The target was mRNA-decapping enzyme subunit 1 from Schizosaccharomyces pombe.

Target sequence: MEDENILRNAVNLQVLKFHYPEIESIIDIASHVAVYQFDVGSQKWLKTSIEGTFFLVKDQRARVGYVILNRNSPENLYLFINHPSNVHLVDRYLIHRTENQHVVGLWMFDPNDMSRIFNIVKESLLR

Starting minibinder sequence: MEEVKLELPFKDLEILSSEKVGDMTVGLAYDPVYDEVFAFAKKKDEIAVQLIDTKEYYGWDVDESRIEGDKIVLIVRR

Computed backbone of the complex, before any changes:
Amino acid sequence: MEDENILRNAVNLQVLKFHYPEIESIIDIASHVAVYQFDVGSQKWLKTSIEGTFFLVKDQRARVGYVILNRNSPENLYLFINHPSNVHLVDRYLIHRTENQHVVGLWMFDPNDMSRIFNIVKESLLR
Amino acid sequence: MEEVKLELPFKDLEILSSEKVGDMTVGLAYDPVYDEVFAFAKKKDEIAVQLIDTKEYYGWDVDESRIEGDKIVLIVRR
Repeated sequence: MEDENILRNAVNLQVLKFHYPEIESIIDIASHVAVYQFDVGSQKWLKTSIEGTFFLVKDQRARVGYVILNRNSPENLYLFINHPSNVHLVDRYLIHRTENQHVVGLWMFDPNDMSRIFNIVKESLLR
Repeated sequence: MEEVKLELPFKDLEILSSEKVGDMTVGLAYDPVYDEVFAFAKKKDEIAVQLIDTKEYYGWDVDESRIEGDKIVLIVRR
């Protein structure tokens, strides 16, 4: 029902704001994402401990970013995407090159989420 | 996949915050029986709940929530 979706969106936003008060809205959700980091030295993807629900968000300063509410520990992940050139689709990864030159690989369990989120990120950053 | 039913009697809940958003009330509540903080959004007889700062149910999601008399009933799943 529409009321159920509206209530669920509101409660999700409350959870995000509890952790990150500057978050203003949820742009999109991917139900299950595992986070990898590319290790330049070994040239391997190393799985991090971050795995859970992915929220594409916008903060009160209109910055686009994402939160993963970690199912494995209290340590969540919140990163900003500053420019469309910082994200790419490579194999099964939505790749994000961060400001600090780290390369994050977002492995979305539903592959349809990967392309959808990539396109929405590009669109959100064109504004 | 595991499933647990939690019951949150209204008399035991501590409302930590609330605000009105349109015809909804949204906020945070603490349940001392489960020692858990919950986010809620309530409209009339409907309620959505999610775990926030969980201790025992870490990594679990609330699939269903409803008001039954003097309590909120949750179905929590991993």

All structures and outcomes reported here were predicted by a model, and none was measured experimentally.

The first step, Q50W, replaced a glutamine in strand 5 of the binder that lay against target V11 and V15. Its predicted effect on binding was strongly unfavorable. The variant could not be placed reliably on the target, which suggested that the space beside these valines was too small for an indole ring. The starting design remained the parent sequence, on which each variant was built until a better one replaced it.

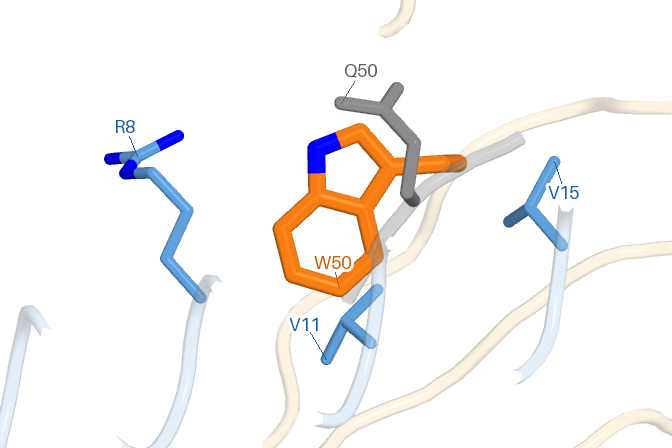
Q50W near target R8, V11 and V15, with the old side chain in gray, the new one in orange and target residues in blue. Throughout, dashed lines are the polar contacts of just the one model drawn; the text follows the consensus of the predictions, so the two can differ.

A41T changed a strand 4 alanine that touched target L7. Against the parent sequence, it was predicted to lose on binding. T41 still met L7, but the binder shifted: its S17 and E19 formed hydrogen bonds with target Q14, while its M24 left target I6 and A10 and its V26 left Q14. The branched, polar threonine probably did not fit where the methyl group had been.

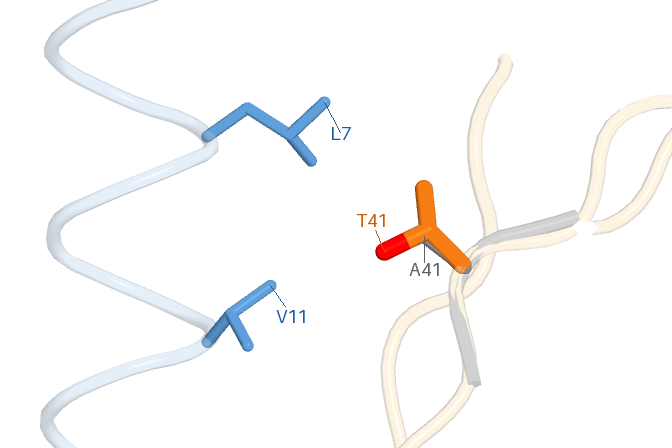
A41T with target L7 and V11, the old binder superimposed on the new pose.

G59D and S65E introduced acids at a loop position that grazed target R71 and a strand 6 position that grazed target R8. The computed comparison with the parent sequence gave a tie, and the pair was not retained. E65 formed a salt bridge with R8, but binder I52 lost target V15, and binder Y58 lost its hydrogen bonds to the target backbone at N70 and S73. The gain and losses may have cancelled.

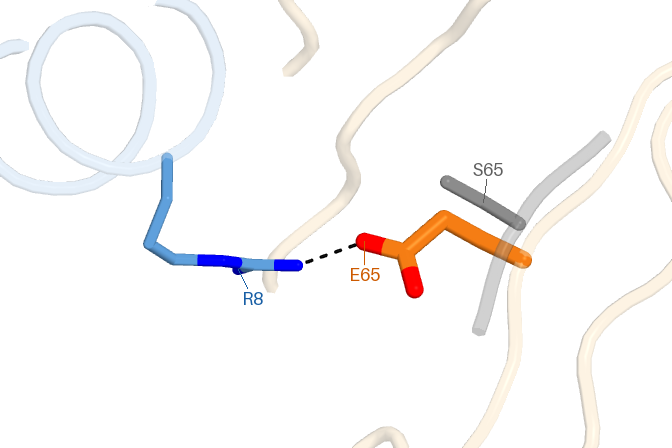
S65E with target R8.

A41L placed leucine at the alanine facing target L7. Applied to the parent sequence, it strongly disfavored predicted binding. No dependable model of the complex emerged. Although leucine matched the hydrophobic character of L7, its bulk probably could not be accommodated with the sheet so close to the target helix.

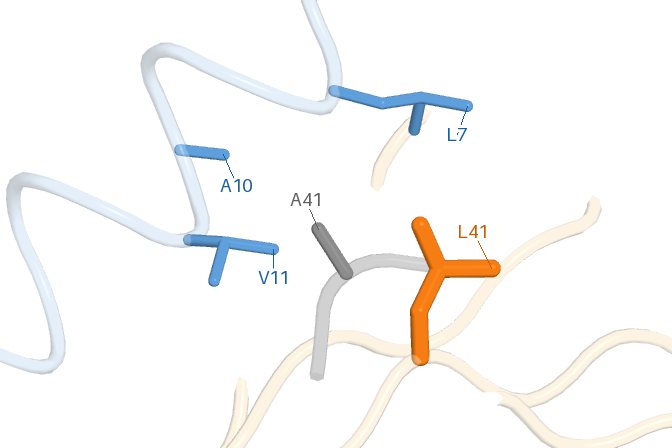
A41L with target L7, A10 and V11.

K42I and I52R altered a strand 4 lysine at the fringe of target L7 and a strand 5 isoleucine resting on target V15 and F18. The modelled effect was highly unfavorable for binding. I42 remained peripheral, and R52 kept F18 but lost V15. Binder A48 also lost target V11, and new contacts with target Q14 did not compensate. A charge on the hydrophobic patch was the likelier cause, although neither substitution was tested alone.

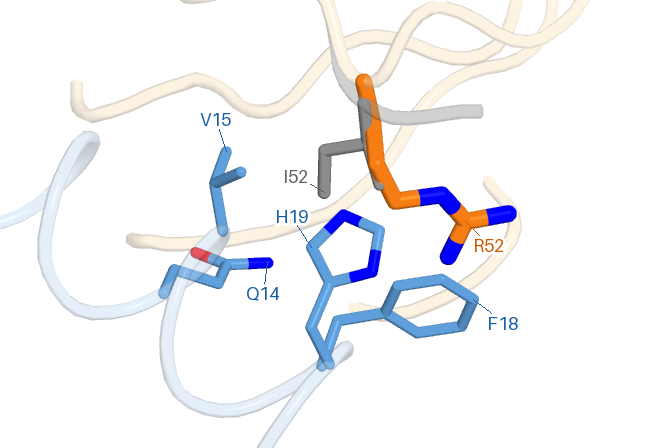
I52R with target Q14, V15, F18 and H19.

G59Q added a side chain to the loop glycine near target R71. The variant was assessed as detrimental to predicted binding. Q59 made only a marginal contact with R71, while binder K43 moved its salt bridge from target D3 to E2 and binder Q50 lost target V11. The contacts at position 59 did not explain the result.

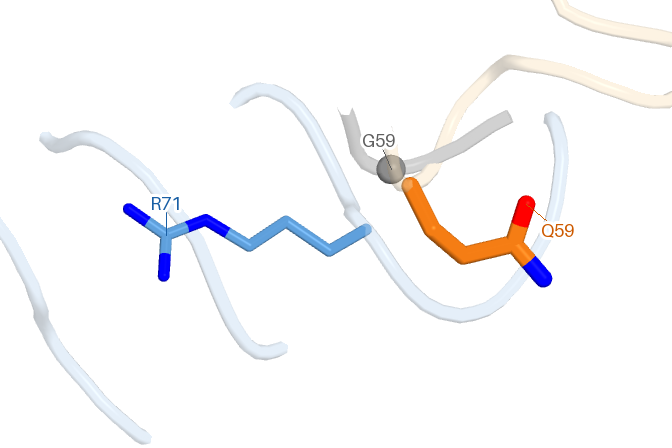
G59Q with target R71.

A48V and D53K both lay in strand 5, where the alanine contacted target L7, R8 and V11 and the aspartate contacted target F18. When the pair was evaluated for binding, the prediction was slightly favorable, and this variant became the parent sequence. V48 kept the same partners, whereas K53 had no persistent contact. Valine may have filled the space better, or removing a carboxylate from beside F18 may have helped, but the contributions could not be separated.

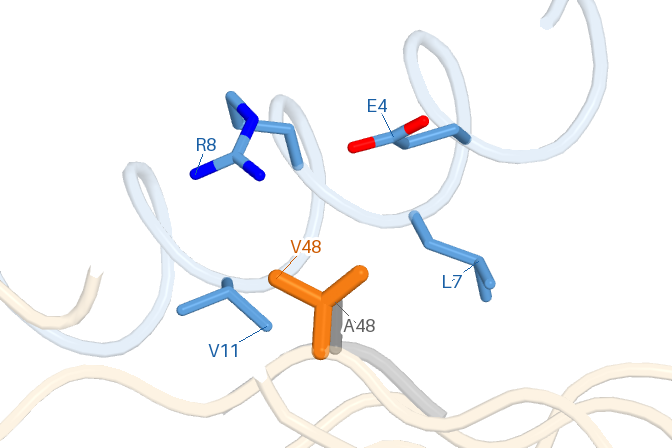
A48V with target E4, L7, R8 and V11.

V48W and K53W put tryptophans in place of the valine on target L7, R8 and V11 and the unengaged lysine. The variant was predicted to lose heavily to the parent sequence. W48 retained the valine's neighbors and W53 reached target P74, but binder Q50 lost V11. Crowding at position 48 was a plausible cause, though W53 could also have contributed.

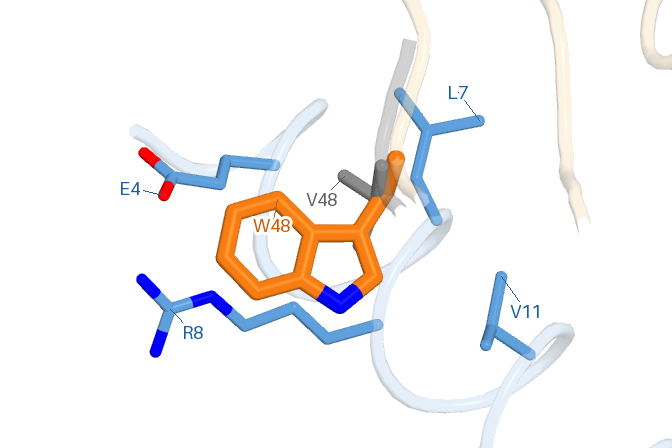
V48W with target E4, L7, R8 and V11.

Y58F removed the hydroxyl from a loop tyrosine that lay along target N72, S73 and P74. In the computed comparison, the advantage probably went to the parent sequence, which was kept. F58 made no lasting contact, and binder Y57 engaged target R71 instead. Binder Q50 exchanged its contact with target V11 for a hydrogen bond to R8. Without the hydroxyl, the ring may have been less securely positioned.

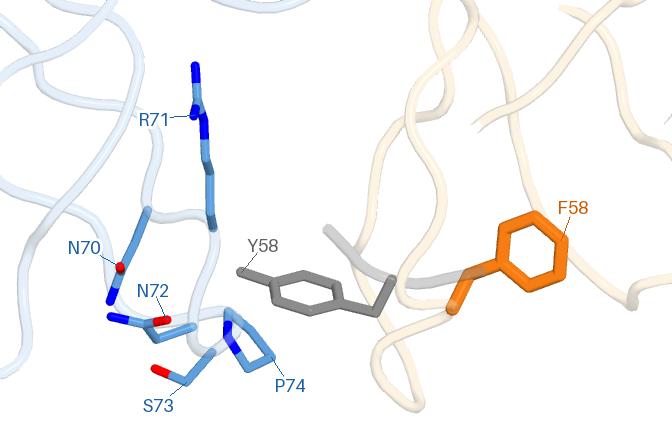
Y58F with target N70, R71, N72, S73 and P74.

The same Y58F substitution was next combined with V37I, at a strand 4 position with no regular target partner. Together they disfavored modelled binding. I37 reached target F18 and binder E56 reached target P74, but F58 again disengaged, binder V48 lost target R8, and binder Q50 lost target V11. The added contacts apparently did not make up for these losses.

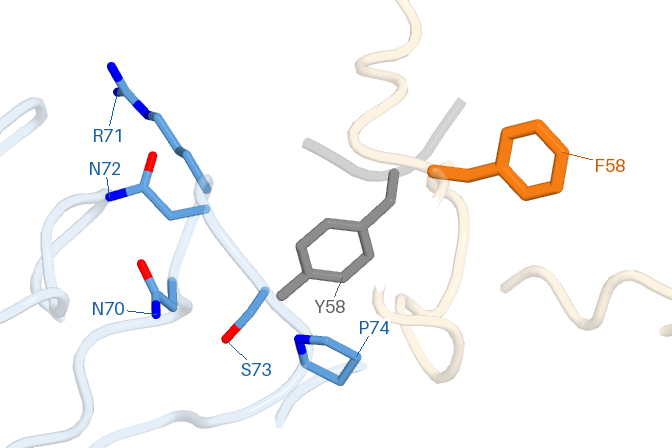
Y58F beside target N70, R71, N72, S73 and P74.

I52V, made together with Y58F, shortened the side chain on target V15 and F18 while altering the ring on the target loop. The predicted effect on binding was neutral, and the parent sequence stood. V52 lost V15 but kept F18 and made a backbone hydrogen bond to target H19. F58 stayed on target N72, S73 and P74, and binder R78 hydrogen-bonded to the backbone of target R71. Phenylalanine thus seemed acceptable when it remained seated.

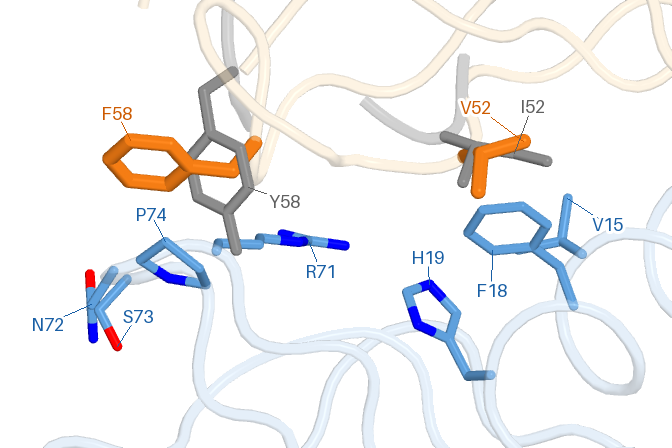
Y58F and I52V with target V15, F18, H19, R71, N72, S73 and P74.

M24I replaced a strand 3 methionine spanning target I6, L7 and A10. The model judged it inconsequential for binding, and it was not carried forward. I24 kept I6 and L7 but lost A10, while binder A41, T54 and Y58 gained target V11, P74 and R71, respectively. This hydrophobic surface appeared to accept either nonpolar side chain.

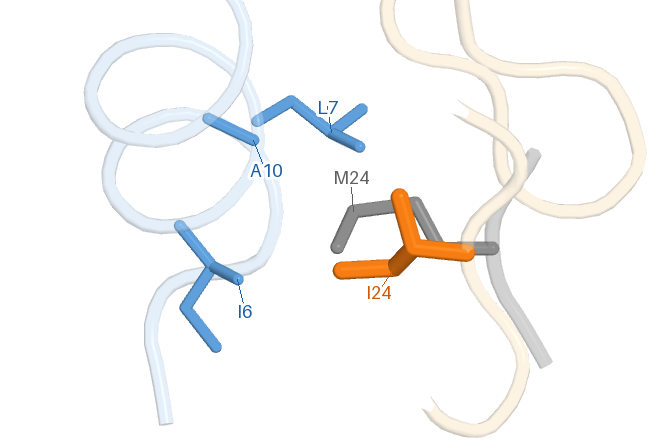
M24I with target I6, L7 and A10.

Q50F exchanged the glutamine on target V11 for phenylalanine. Its evaluation gave a strongly unfavorable binding prediction. As with tryptophan, the model found no convincing placement for the binder. Despite its hydrophobic surroundings, the position seemed to suit a slender, flexible side chain better than a rigid ring.

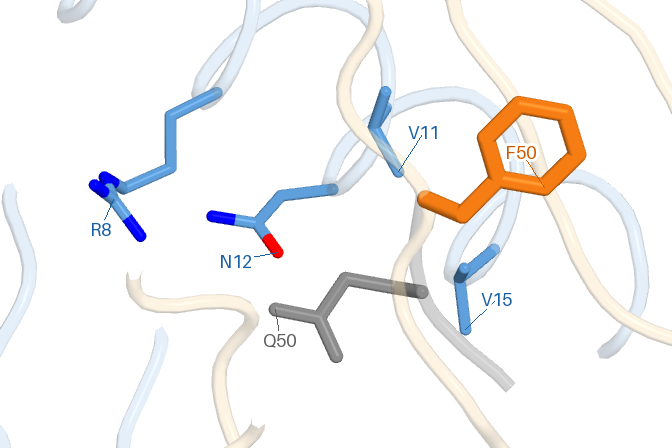
Q50F with target R8, V11, N12 and V15.

L28H and A39F changed a strand 3 leucine that skimmed target Q14 and F18 and a strand 4 alanine that skimmed target V11, Q14 and V15. Against the parent sequence, the pair was expected to lose on binding. H28 had no stable contact, while F39 settled against Q14, V15 and F18, and binder I52 lost V15. The ring may have competed with I52 for that surface, although the loss of leucine could also have mattered.

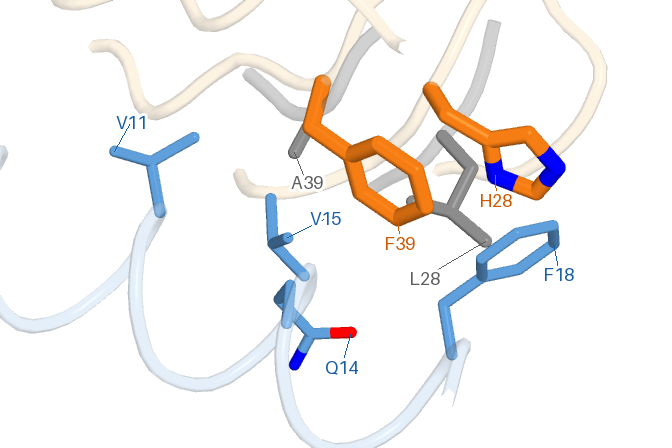
A39F and L28H with target V11, Q14, V15 and F18.

K42V and V76L affected the lysine just within reach of target L7 and a strand 7 valine with no consistent target contact. Variant and parent sequence tied in predicted binding, so the latter was retained. Neither new side chain gained a partner. Binder L28 met target Q14 and binder G59 formed a backbone hydrogen bond with target R71, but these additions seemed to count for little.

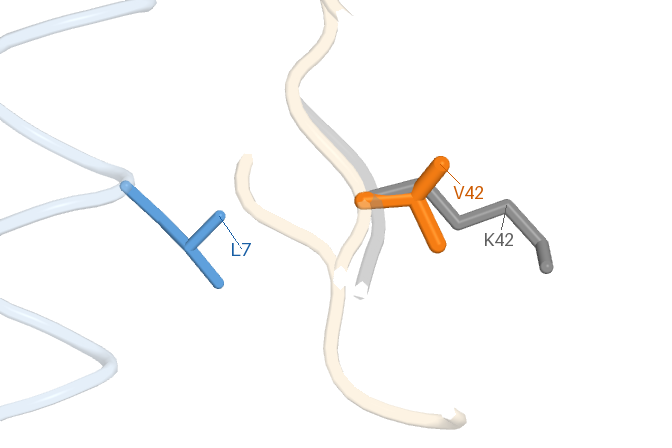
K42V with target L7.

Y58F was then paired with D63E, combining the change opposite target N72, S73 and P74 with a longer acid at a strand 6 position that lacked a steady partner. Applied to the parent sequence, the pair favored predicted binding, and both substitutions were carried forward. F58 held the loop contacts, E63 remained unengaged, and binder Q50 lost target V11. Since Y58F alone had probably been harmful, D63E may have helped indirectly, but the contacts did not show how.

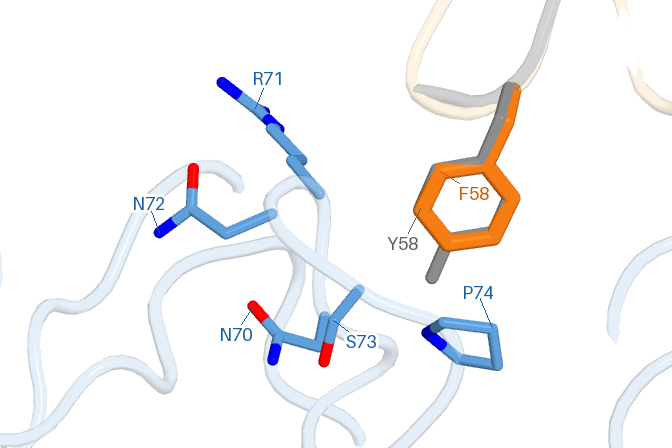
Y58F alongside target N70, R71, N72, S73 and P74.

E36I replaced a strand 4 glutamate that had no sustained contact with the target. The computed effect was favorable for binding, and the variant became the parent sequence. I36 did not engage the target either, although binder Q50 moved from target V15 to V11. Isoleucine is well suited to β-strands and may have steadied the sheet, but no direct contact accounted for the gain.

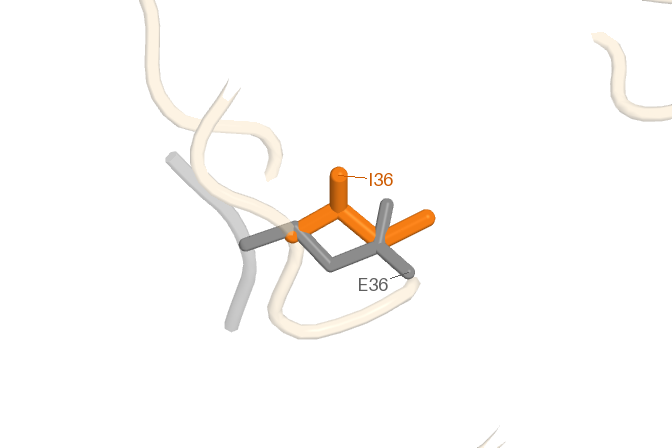
E36I, with no target residue near enough to be drawn.

K43Y and G59W replaced the glycine near target R71 and a strand 4 lysine that lay against target D3 and L7, forming a salt bridge with D3. The verdict on predicted binding was severely detrimental. Y43 touched target M1, D3 and L7 without the salt bridge, and W59 found no steady partner. Binder Q50, K53 and F58 lost target V11, F18 and R71, respectively, despite gains nearby. Both the missing charge pair and a disturbed loop may have contributed.

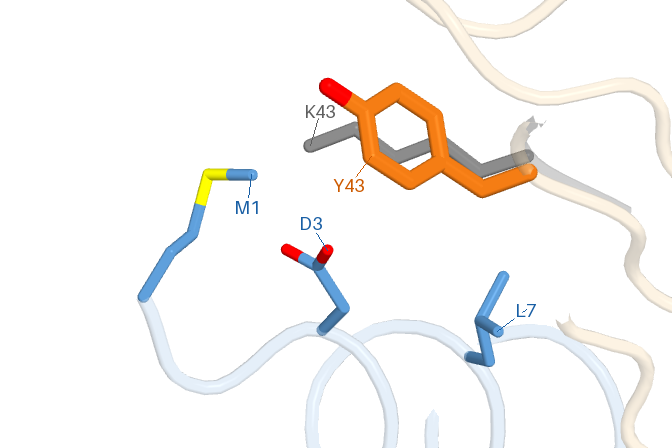
K43Y with target M1, D3 and L7.

A41M and E46L changed the alanine on target L7 and a strand 5 glutamate close to the like charge of target D3. The pair was evaluated as neutral for predicted binding and was not adopted. M41 contacted target L7 and V11, while L46 made no regular contact. The binder shifted much as it had with A41T, drawing its M24 off target I6 and A10 and its V26 off target Q14. Methionine's flexibility or the relief of repulsion may have offset that displacement.

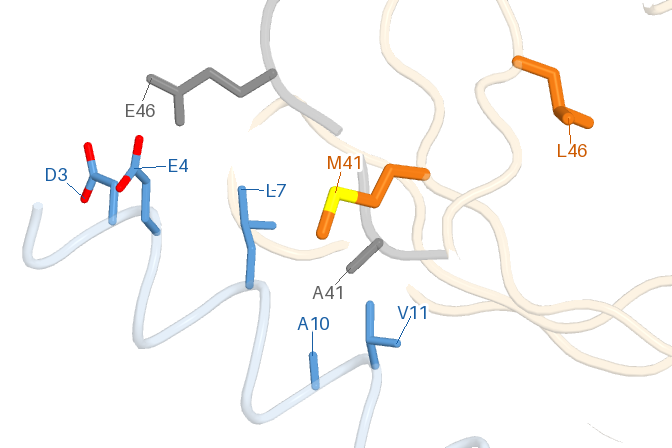
A41M and E46L with target D3, E4, L7, A10 and V11.

The best design of the series carried E36I, A48V, D53K, Y58F and D63E. It ranked far above the starting design in predicted binding, and its interface was modelled with confidence.

Final sequence: MEEVKLELPFKDLEILSSEKVGDMTVGLAYDPVYDIVFAFAKKKDEIVVQLIKTKEYFGWDVEESRIEGDKIVLIVRR

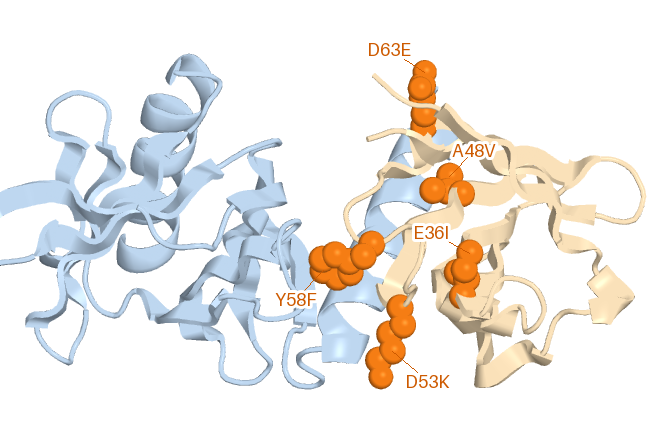
The whole final complex, with the target in pale blue, the binder in pale orange and side chains that differ from the start as orange spheres.

Overall, the predictions favored a largely nonpolar sheet laid closely against the target's helical surface from I6 to F18. On the binder, methionine or isoleucine at 24 covered target I6 and L7, V26 met target A10 and Q14, a compact valine at 48 lay on target L7, R8 and V11, and an aliphatic residue at 52 faced target F18, which K53 also touched in the final model. Alanine at 41 and glutamine at 50 suited the apparently tight center. At the edges, the favored design paired its K43 with target D3 and seated an aromatic ring at 58 on the target loop from R71 to P74. Positions without direct contact, notably 36, also mattered.

The predictions disfavored aromatic rings at binder position 50, threonine or leucine at 41, and glutamine at 59. Variants with tryptophan at 48, arginine at 52, phenylalanine at 39 or tyrosine at 43 also fared poorly, although each carried a second substitution. Modest changes that preserved the existing fit were generally predicted to serve this target better than large side chains that added contacts.